The target is elongation factor P from Sphingomonadales, and the binder is a 91-residue minibinder.

Target sequence: MPILVAAVCLAAPAPALSQSGAPLTTLPVGRYQCSLPGDAGGAAWVPIEELRFSIKNASRYLSPQGDGTYLMRGKELVFTRGPLKDQRFQRMGTSILRKIGVDGSLSRLRCVRTGPLQ

Starting binder sequence: QMNRDPFNGDPEDKDAAFSWISELLDPLSDDGAVRYLNNQAREAEQDGVDSSIVDSLRSAAKALSRTPGYRVTLRYNPETGRPEATYTRRQ

Predicted complex (target, then binder):
Amino acid sequence: MPILVAAVCLAAPAPALSQSGAPLTTLPVGRYQCSLPGDAGGAAWVPIEELRFSIKNASRYLSPQGDGTYLMRGKELVFTRGPLKDQRFQRMGTSILRKIGVDGSLSRLRCVRTGPLQ
Amino acid sequence: QMNRDPFNGDPEDKDAAFSWISELLDPLSDDGAVRYLNNQAREAEQDGVDSSIVDSLRSAAKALSRTPGYRVTLRYNPETGRPEATYTRRQ
């Protein structure tokens, strides 16, 4: 029984960690407001008042419903604790986020930094 | 300085704002795209956005109104510090 031939691993593909080892970063500190696009005949933005948050130092955030923490790896933001837990966003610019939908695609929900902490 | 409008941000934010608009234009009719671009220009002007950006949005709306069957892709070129427009024929 030539077991040694089978021991040549069908080795797992190259470690995803080396390719996904984007550095941990932080989002610029400040207040963020989120919106959906308006139609062509209406306002350019339709604000979503209940989805507001402030980014603080040390990867923490505040929202009207409470505080929590986030993790930013490369361009992807994930809220890890608090009222926004499990929501995911992609950083599109320095101060701009787009919500990542449950299917993994970028949605039309955009959040923009509007000012400093109050 | 704090930015309320992404077009008042750094070059990365300006480009992201243009790319966002370009994506939103894609499913619109010619008339819808023209109206949307003019609305975006008005909102940007109200937010104190640099006139070169506001003018680029209005110029794109004008070009699309004159040339039915085209779409525009807008970008911000950080090397030139200027808006850029690319026009392609719809299928």
């Amino acid at each position: 029984m030539p077991i040694l031939v089978a021991a040549v691993c069908l080795a797992a593909p190259a470690p995803a960690l080396s390719q996904s080892g984007a550095p941990l970063t932080t989002l610029p500190v400040g207040r963020y407001q989120c919106s959906l696009p308006g139609d062509a005949g209406g306002a350019a933005w339709v604000p979503i008042e209940e989805l507001r948050f402030s980014i603080k130092n040390a990867s923490r955030y505040l929202s009207p419903q409470g505080d929590g923490t986030y993790l930013m790896r490369g361009k992807e933001l994930v809220f890890t604790r608090g009222p926004l837990k499990d929501q995911r966003f992609q950083r599109m610019g320095t101060s701009i986020l787009r919500k990542i939908g449950v299917d993994g695609s970028l949605s039309r929900l955009r959040c923009v930094r509007t000012g400093p902490l109050q | 300085q704090m930015n309320r409008d992404p077009f008042n941000g750094d070059p990365e934010d300006k480009d992201a704002a243009f790319s966002w608009i370009s994506e939103l234009l894609d499913p619109l009719s010619d008339d819808g795209a023209v109206r949307y671009l003019n609305n975006q220009a008005r909102e940007a002007e109200q937010d104190g956005v640099d006139s070169s950006i506001v003018d680029s949005l209005r110029s794109a709306a004008k070009a699309l109104s004159r040339t039915p069957g085209y779409r525009v892709t807008l970008r911000y070129n950080p090397e030139t510090g200027r808006p850029e427009a690319t026009y392609t024929r719809r299928q």

Every structure and every outcome below is a structure prediction model's opinion of the interface, not a laboratory measurement.

The first mutant carried p.Glu12Tyr, at the start of the binder's helix 1, and was predicted to bind the target far less tightly than the reference, which here was the starting design. Glu12 had made a hydrogen bond to the target's Thr94. Tyr12 only grazed Gly93 and Thr94, and Trp20, further along the helix, lost its contact with the target's Pro37. The likely reason is that tyrosine, bulky and uncharged, could not replace the small acid's polar contact. The reference stayed as it was.

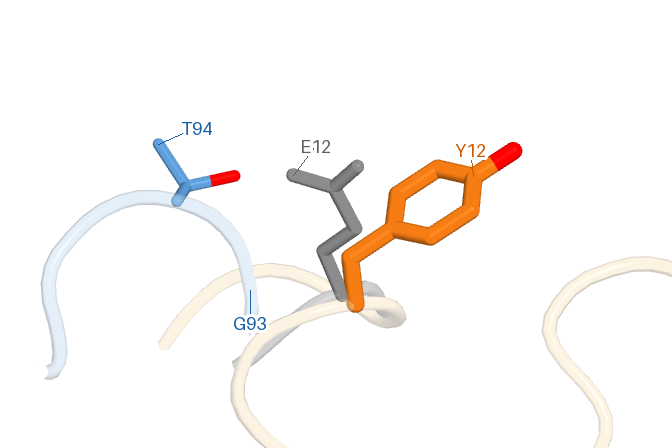
p.Glu12Tyr, with the old side chain in gray, the new one in orange, and the target's Gly93 and Thr94 in blue. Throughout, dashed lines are the polar contacts of just the one model drawn; the text counts only contacts that most of the models share.

With p.Ala16Val, one helical turn further on, the binder was predicted to bind about as tightly as the reference. Ala16 had rested against the target's Met92, and Val16 reached Ile96 as well, a sensible match of greasy side chains. Contacts elsewhere were traded: binder residues Tyr36 and Glu43 gained hydrogen bonds to the backbone of Ala44, while Glu12 lost its bond to Thr94 and Trp20 its contact with Pro37. The gains and losses may have roughly cancelled. The swap was not carried forward.

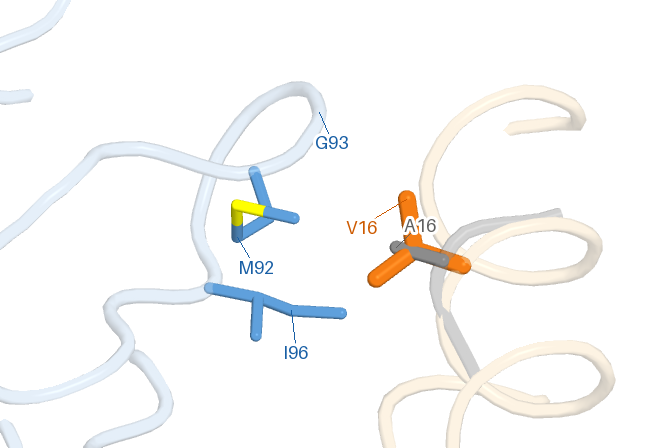
p.Ala16Val beside the target's Met92, Gly93 and Ile96.

With p.Pro27Ile, in the loop after helix 1, the overall complex was predicted to be much more loosely bound than the reference. Pro27 had only brushed the target's Arg108, and the model could not place Ile27 with confidence. So small a contact cannot explain so large a drop. Proline is unusually rigid, so its loss may have disturbed the loop, but that is an inference. The starting design remained the reference.

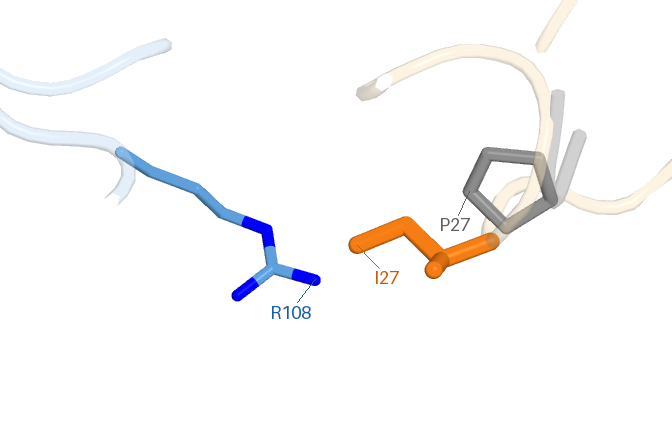
p.Pro27Ile near the target's Arg108.

Binding was next evaluated for p.Met2Glu/p.Gly32Glu/p.Glu12Asp, and the three swaps together were predicted to hurt it badly. Met2, in the N-terminal loop, had no lasting partner, whereas Glu2 formed a salt bridge with the target's Arg31. In helix 2, Glu32 lay more firmly against Ala40 than Gly32 had. At position 12, though, the shorter aspartate kept the charge but lost the hydrogen bond to Thr94. That loss is a plausible cause, but the mutant cannot isolate it. The reference was unchanged.

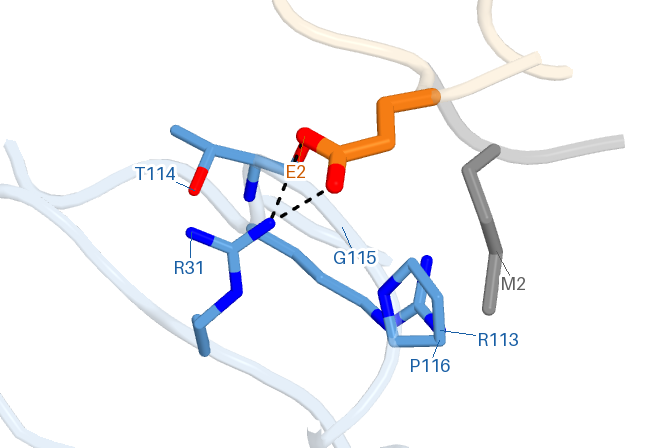
p.Met2Glu, shown with the target's Arg31, Arg113, Thr114, Gly115 and Pro116.

The p.Glu12Lys/p.Gln40Phe/p.Glu43Tyr mutant was predicted to bind the target far less tightly than the reference. Lys12 exchanged the hydrogen bond to Thr94 for contact with Gly93. In helix 2, Phe40 settled against the target's Ala44 and Trp45, which Gln40 had touched only lightly, and Tyr43 moved from Ala44 to Ala43. Extra aromatic contact evidently did not make up for whatever was lost, and the reversed charge at position 12 is one suspect among three swaps. The starting design still stood.

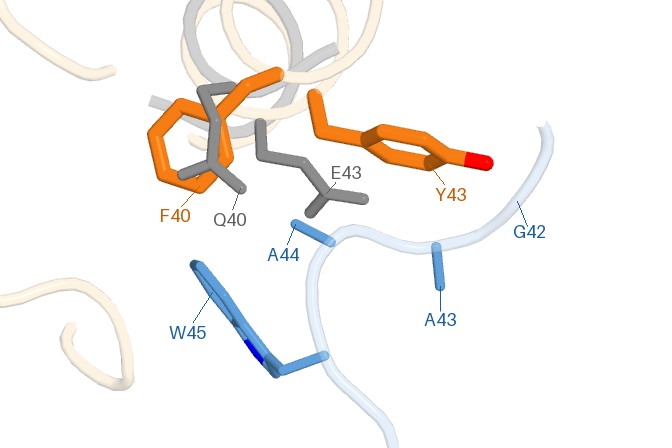
p.Gln40Phe and p.Glu43Tyr against the target's Gly42, Ala43, Ala44 and Trp45.

With p.Leu24Phe, near the end of helix 1, the binder was predicted to bind just as tightly as the reference. Leu24 had lain against the target's Pro37 and Arg108. Phe24 kept both and added Gly38, while neighboring Trp20 lost its side-chain contact with Arg108 but gained a hydrogen bond to that residue's backbone. Both side chains are large and nonpolar, which fits the even result. The swap was not kept.

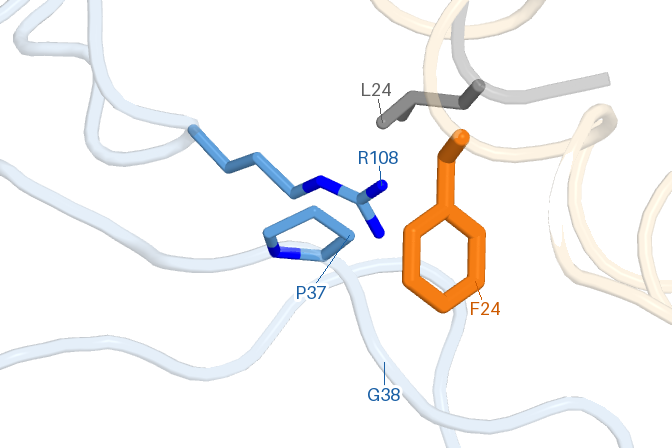
p.Leu24Phe with the target's Pro37, Gly38 and Arg108.

With p.Trp20Tyr, in the middle of helix 1, the overall complex was predicted to be more tightly bound than the reference. Trp20 had spread across the target's Pro37, Trp45, Arg98, Arg108 and Arg110. Tyr20 gave up the first two, kept all three arginines, and gained a hydrogen bond to the backbone of Arg108. A smaller aromatic ring may simply suit this arginine-rich patch better, since flat rings sit well against arginine. The mutant became the new reference, so Tyr20 was carried forward.

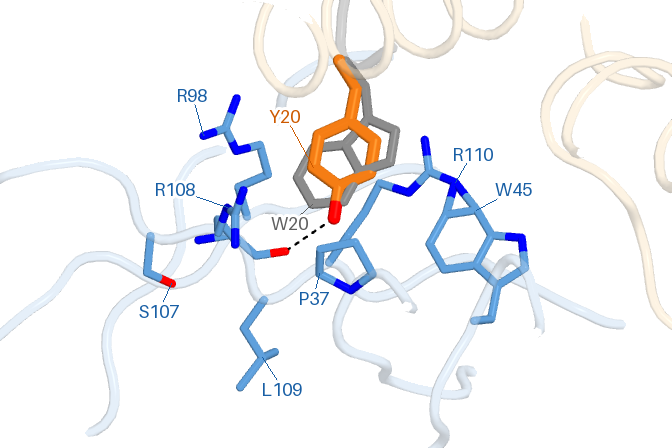
p.Trp20Tyr among the target's Pro37, Trp45, Arg98, Ser107, Arg108, Leu109 and Arg110.

Binding was evaluated for p.Gln1Arg/p.Arg4His/p.Asp13Ser, and the combination was predicted to hurt it severely. Gln1 lost its slight contact with the target's Arg31. Arg4 had rested against Thr114 despite sitting near the like-charged Arg113; His4 instead grazed Trp45. Asp13 had hydrogen-bonded to the backbone of Thr94 and Ser95 while touching Thr94 and Ile96, but Ser13 lay against Val112. The whole binder had shifted on the target, so no single swap can be blamed. The reference kept Tyr20 and nothing else new.

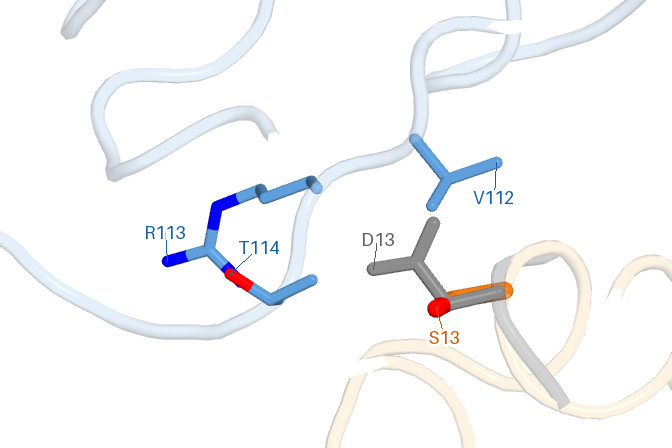
p.Asp13Ser near the target's Val112, Arg113 and Thr114.

The p.Tyr20Glu mutant was predicted to bind the target far less tightly than the reference. Glu20 formed a salt bridge with the target's Arg110 and touched Trp45, but the contacts with Arg98 and Arg108 were gone, along with the hydrogen bond to the backbone of Arg108. An acid beside arginines looks attractive on paper. Here the likely trouble is that it paired with one arginine where the aromatic ring had covered three. Tyr20 was retained.

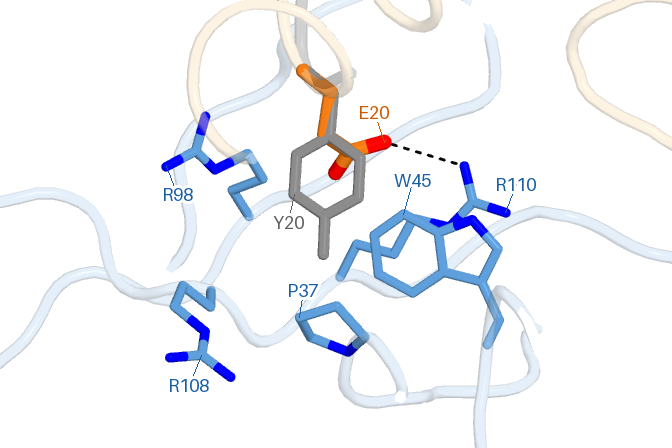
p.Tyr20Glu among the target's Pro37, Trp45, Arg98, Arg108 and Arg110.

With p.Asp13Glu, just inside helix 1, the binder was predicted to bind much less tightly than the reference. This swap kept the charge and lengthened the side chain. Glu13 still hydrogen-bonded to the backbone of Thr94 and Ser95 and also reached Gly93. Next to it, however, Glu12 left Thr94 for a salt bridge with the target's Lys75, and Asn39 in helix 2 lost its bond to the backbone of Gly42. The longer acid probably crowded its surroundings. The reference did not change.

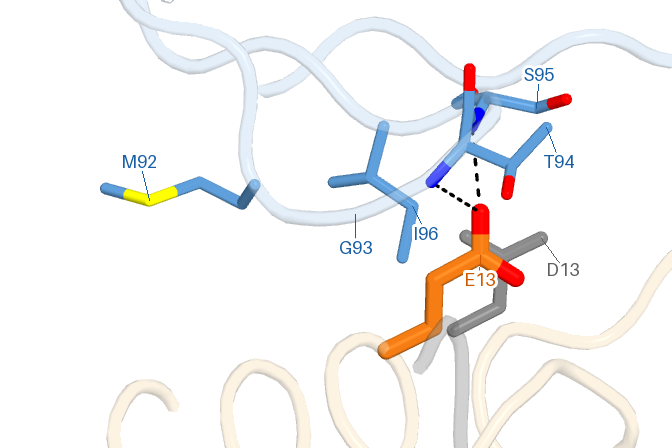
p.Asp13Glu with the target's Met92, Gly93, Thr94, Ser95 and Ile96.

With p.Asn3Thr/p.Arg4Asp/p.Glu12Thr, the overall complex was predicted to be far more loosely bound than the reference. Asn3 had only skimmed the target's Gln33 and Thr114, Arg4 had rested against Thr114, and Glu12 had held its hydrogen bond to Thr94. None of the three replacements was placed with confidence, so there are no new contacts to interpret. Loss of the acid at position 12 may have contributed, but the swaps came as a set. The reference stood.

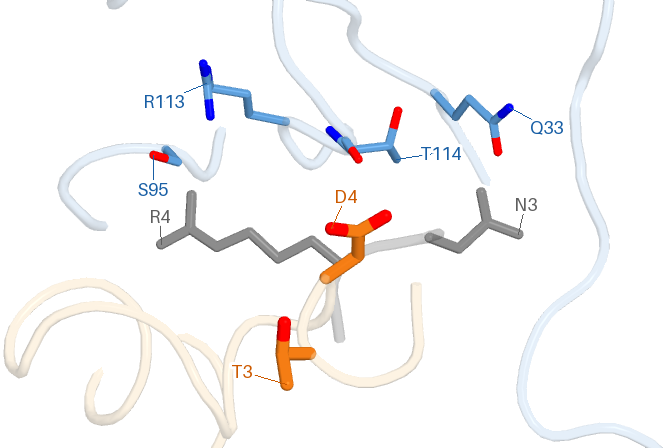
p.Asn3Thr and p.Arg4Asp near the target's Gln33, Ser95, Arg113 and Thr114.

Binding was evaluated for p.Arg4Glu/p.Tyr20Phe/p.Arg35Lys, and the trio was predicted to help it. Glu4 kept Arg4's contact with Thr114 and formed a salt bridge with the target's Arg113, where there had been two like charges. Phe20 gave up tyrosine's hydrogen bond but kept the three arginines and touched Trp45. In helix 2, Lys35 lay more firmly against Ala40. The charge reversal at position 4 is an appealing explanation, though the three effects cannot be separated. All three swaps entered the new reference.

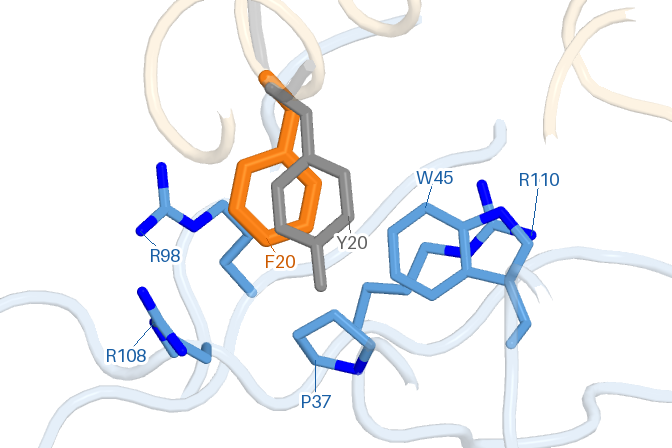
p.Tyr20Phe among the target's Pro37, Trp45, Arg98, Arg108 and Arg110.

The p.Glu23Leu mutant was predicted to bind the target far less tightly than the reference. Glu23, on helix 1, had formed a salt bridge with the target's Arg98, and Leu23 made only a glancing contact with it. This was a single swap with little else disturbed, so the inference is fairly direct: leucine has no charge to offer an arginine. Glu23 stayed in the reference.

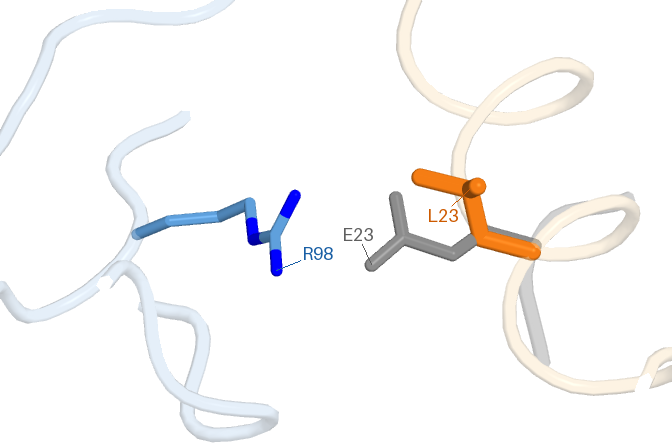
p.Glu23Leu beside the target's Arg98.

With p.Glu12Met/p.Asp13Glu/p.Glu43Ala, the binder was predicted to bind much less tightly than the reference. The original residues had all been engaged: Glu12 with Thr94, Asp13 with Thr94, Ser95 and Ile96, and Glu43 with Ala44, including a hydrogen bond to its backbone. The model placed none of the replacements confidently. Methionine and alanine cannot supply the acids' polar contacts, which may be part of the story, but the shares are unknown. The reference was untouched.

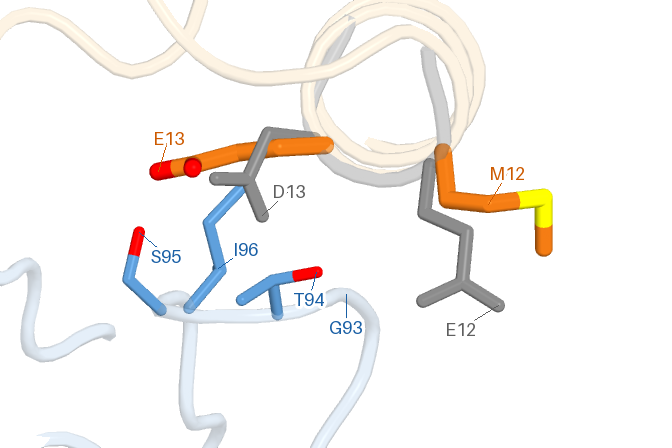
p.Glu12Met and p.Asp13Glu near the target's Gly93, Thr94, Ser95 and Ile96.

With p.Leu24Phe, now tried on the updated reference, the overall complex was predicted to be far more loosely bound. Phe24 touched the same target residues as Leu24: Pro37, Trp45 and Arg108. The one recorded loss was Tyr36's hydrogen bond to the backbone of Ala44, which seems too little to account for so large a fall. The same swap had made no difference when residue 20 was tryptophan, so its effect appears to depend on its surroundings. Leu24 was kept.

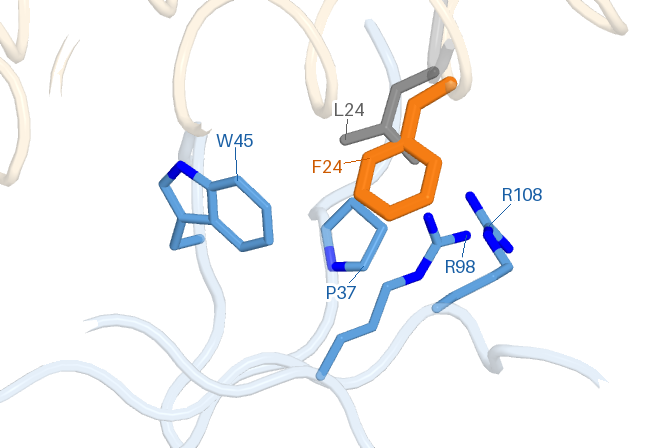
p.Leu24Phe on the updated reference, with the target's Pro37, Trp45, Arg98 and Arg108.

Binding was evaluated for p.Glu12Phe/p.Phe20Tyr/p.Lys35Glu, and the set was predicted to hurt it greatly. It removed Glu12's bond to Thr94, returned position 20 to tyrosine, and reversed the charge of Lys35, which had lain against Ala40. None of the new side chains was confidently placed. Tyrosine had served well at position 20 before, so it is not the obvious culprit, but the mutant cannot settle the matter. The reference carried on unchanged.

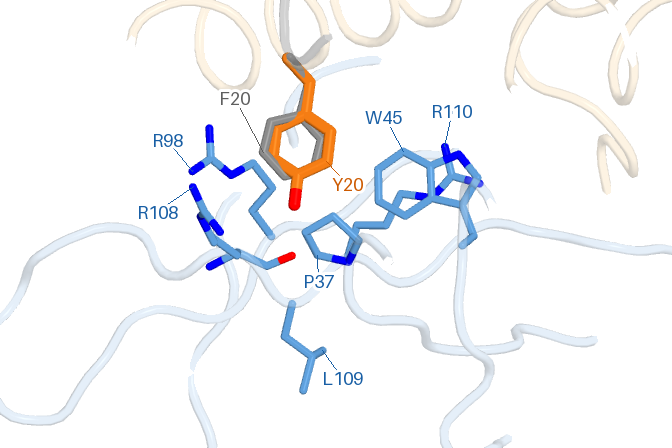
p.Phe20Tyr among the target's Pro37, Trp45, Arg98, Arg108, Leu109 and Arg110.

The p.Glu12Gln/p.Ala16Trp/p.Pro27Gly mutant was predicted to bind the target far less tightly than the reference. Glu12 had been bonded to Thr94 and Ala16 had rested against Met92, while Pro27 had no steady partner. All three new residues were left without a confident placement. Tryptophan is far larger than alanine and may not have fitted, yet either of the other swaps could also have done harm. None was carried forward.

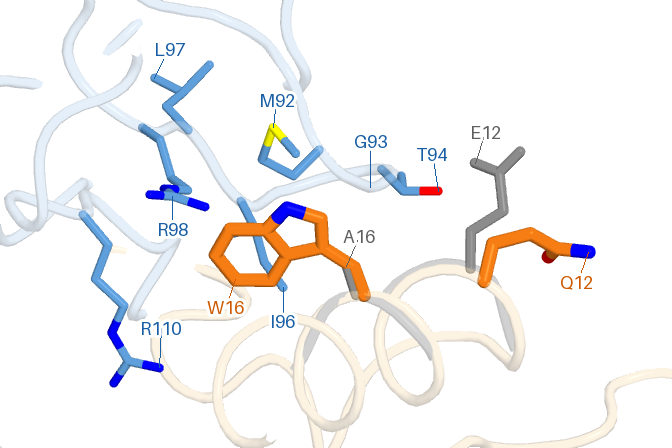
p.Glu12Gln and p.Ala16Trp near the target's Met92, Gly93, Thr94, Ile96, Leu97, Arg98 and Arg110.

With p.Leu24Glu, the binder was predicted to bind much less tightly than the reference. Glu24 won a salt bridge with the target's Arg108 and stayed against Pro37, but lost Trp45. Farther away, Glu12 lost its bond to Thr94, and Tyr36 lost both its contact with Ala40 and its bond to the backbone of Ala44. A charged group is probably a poor partner for proline and tryptophan, and one new salt bridge did not compensate. Leu24 remained.

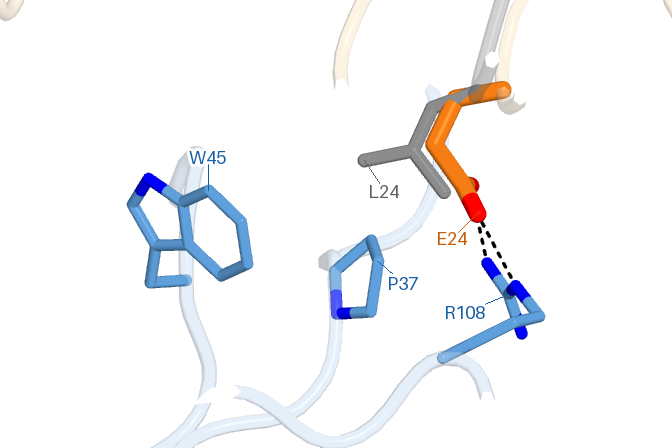
p.Leu24Glu with the target's Pro37, Trp45 and Arg108.

With p.Ala17Pro, inside helix 1, the overall complex was predicted to be far more loosely bound than the reference. Ala17 had only a faint contact with the target's Ile96, and Pro17 was not placed confidently. The contact itself explains little. Proline disrupts helices, though, and this helix carries much of the interface, so damage to the binder's own fold is the likelier cause. The reference survived once more.

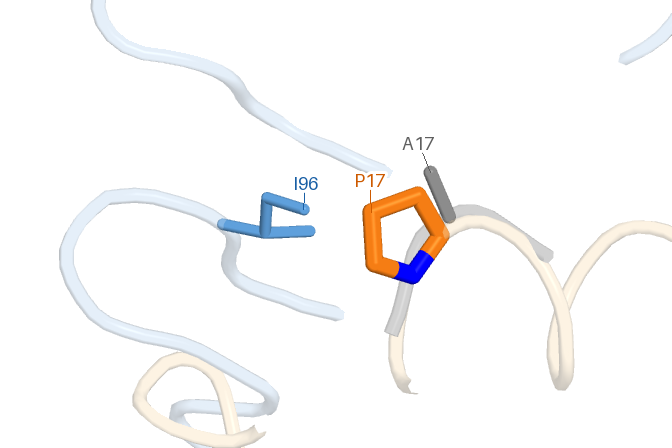
p.Ala17Pro near the target's Ile96.

The overall best was therefore the p.Arg4Glu/p.Trp20Phe/p.Arg35Lys design, predicted to bind far more tightly than the starting one.

Final binder sequence: QMNEDPFNGDPEDKDAAFSFISELLDPLSDDGAVKYLNNQAREAEQDGVDSSIVDSLRSAAKALSRTPGYRVTLRYNPETGRPEATYTRRQ

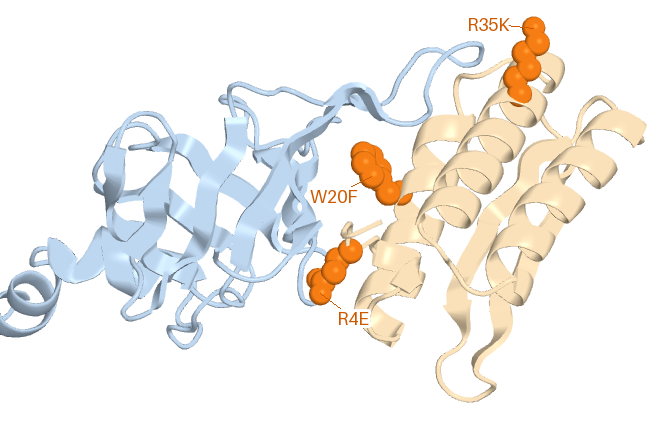
The whole final complex, with the target in pale blue, the binder in pale orange, and side chains that differ from the start as orange spheres.

What does this target want from a binder? Chiefly, the predictions favor a helix 1 that offers acids at its start and a compact aromatic ring at its middle. Glu12 looks hard to replace: every mutant that changed it fared far worse, though only the tyrosine swap was tested alone. Asp13 seems to need its exact length, since glutamate alone was costly. Position 20 faces the target's Arg98, Arg108 and Arg110, where tyrosine improved on tryptophan, phenylalanine did well as part of a trio, and glutamate failed. Glu23 is favored for its salt bridge with Arg98.

Position 24 favors leucine against Pro37, Trp45 and Arg108; glutamate was poor, and phenylalanine ranged from neutral to harmful. Position 16 tolerated valine beside Met92, while tryptophan there was tried only in company. Near Arg113, glutamate at position 4 is promising but unproven on its own, and aspartate appeared only in a losing group. Helix 2 adds contacts along Ala40 to Trp45 through Lys35, Tyr36, Asn39, Gln40 and Glu43, but no swap there was tested by itself.

The predictions advise against proline within helix 1, against isoleucine in place of Pro27, and against assuming that a new salt bridge pays for lost contacts. They also suggest retesting a neutral swap whenever its neighbors change.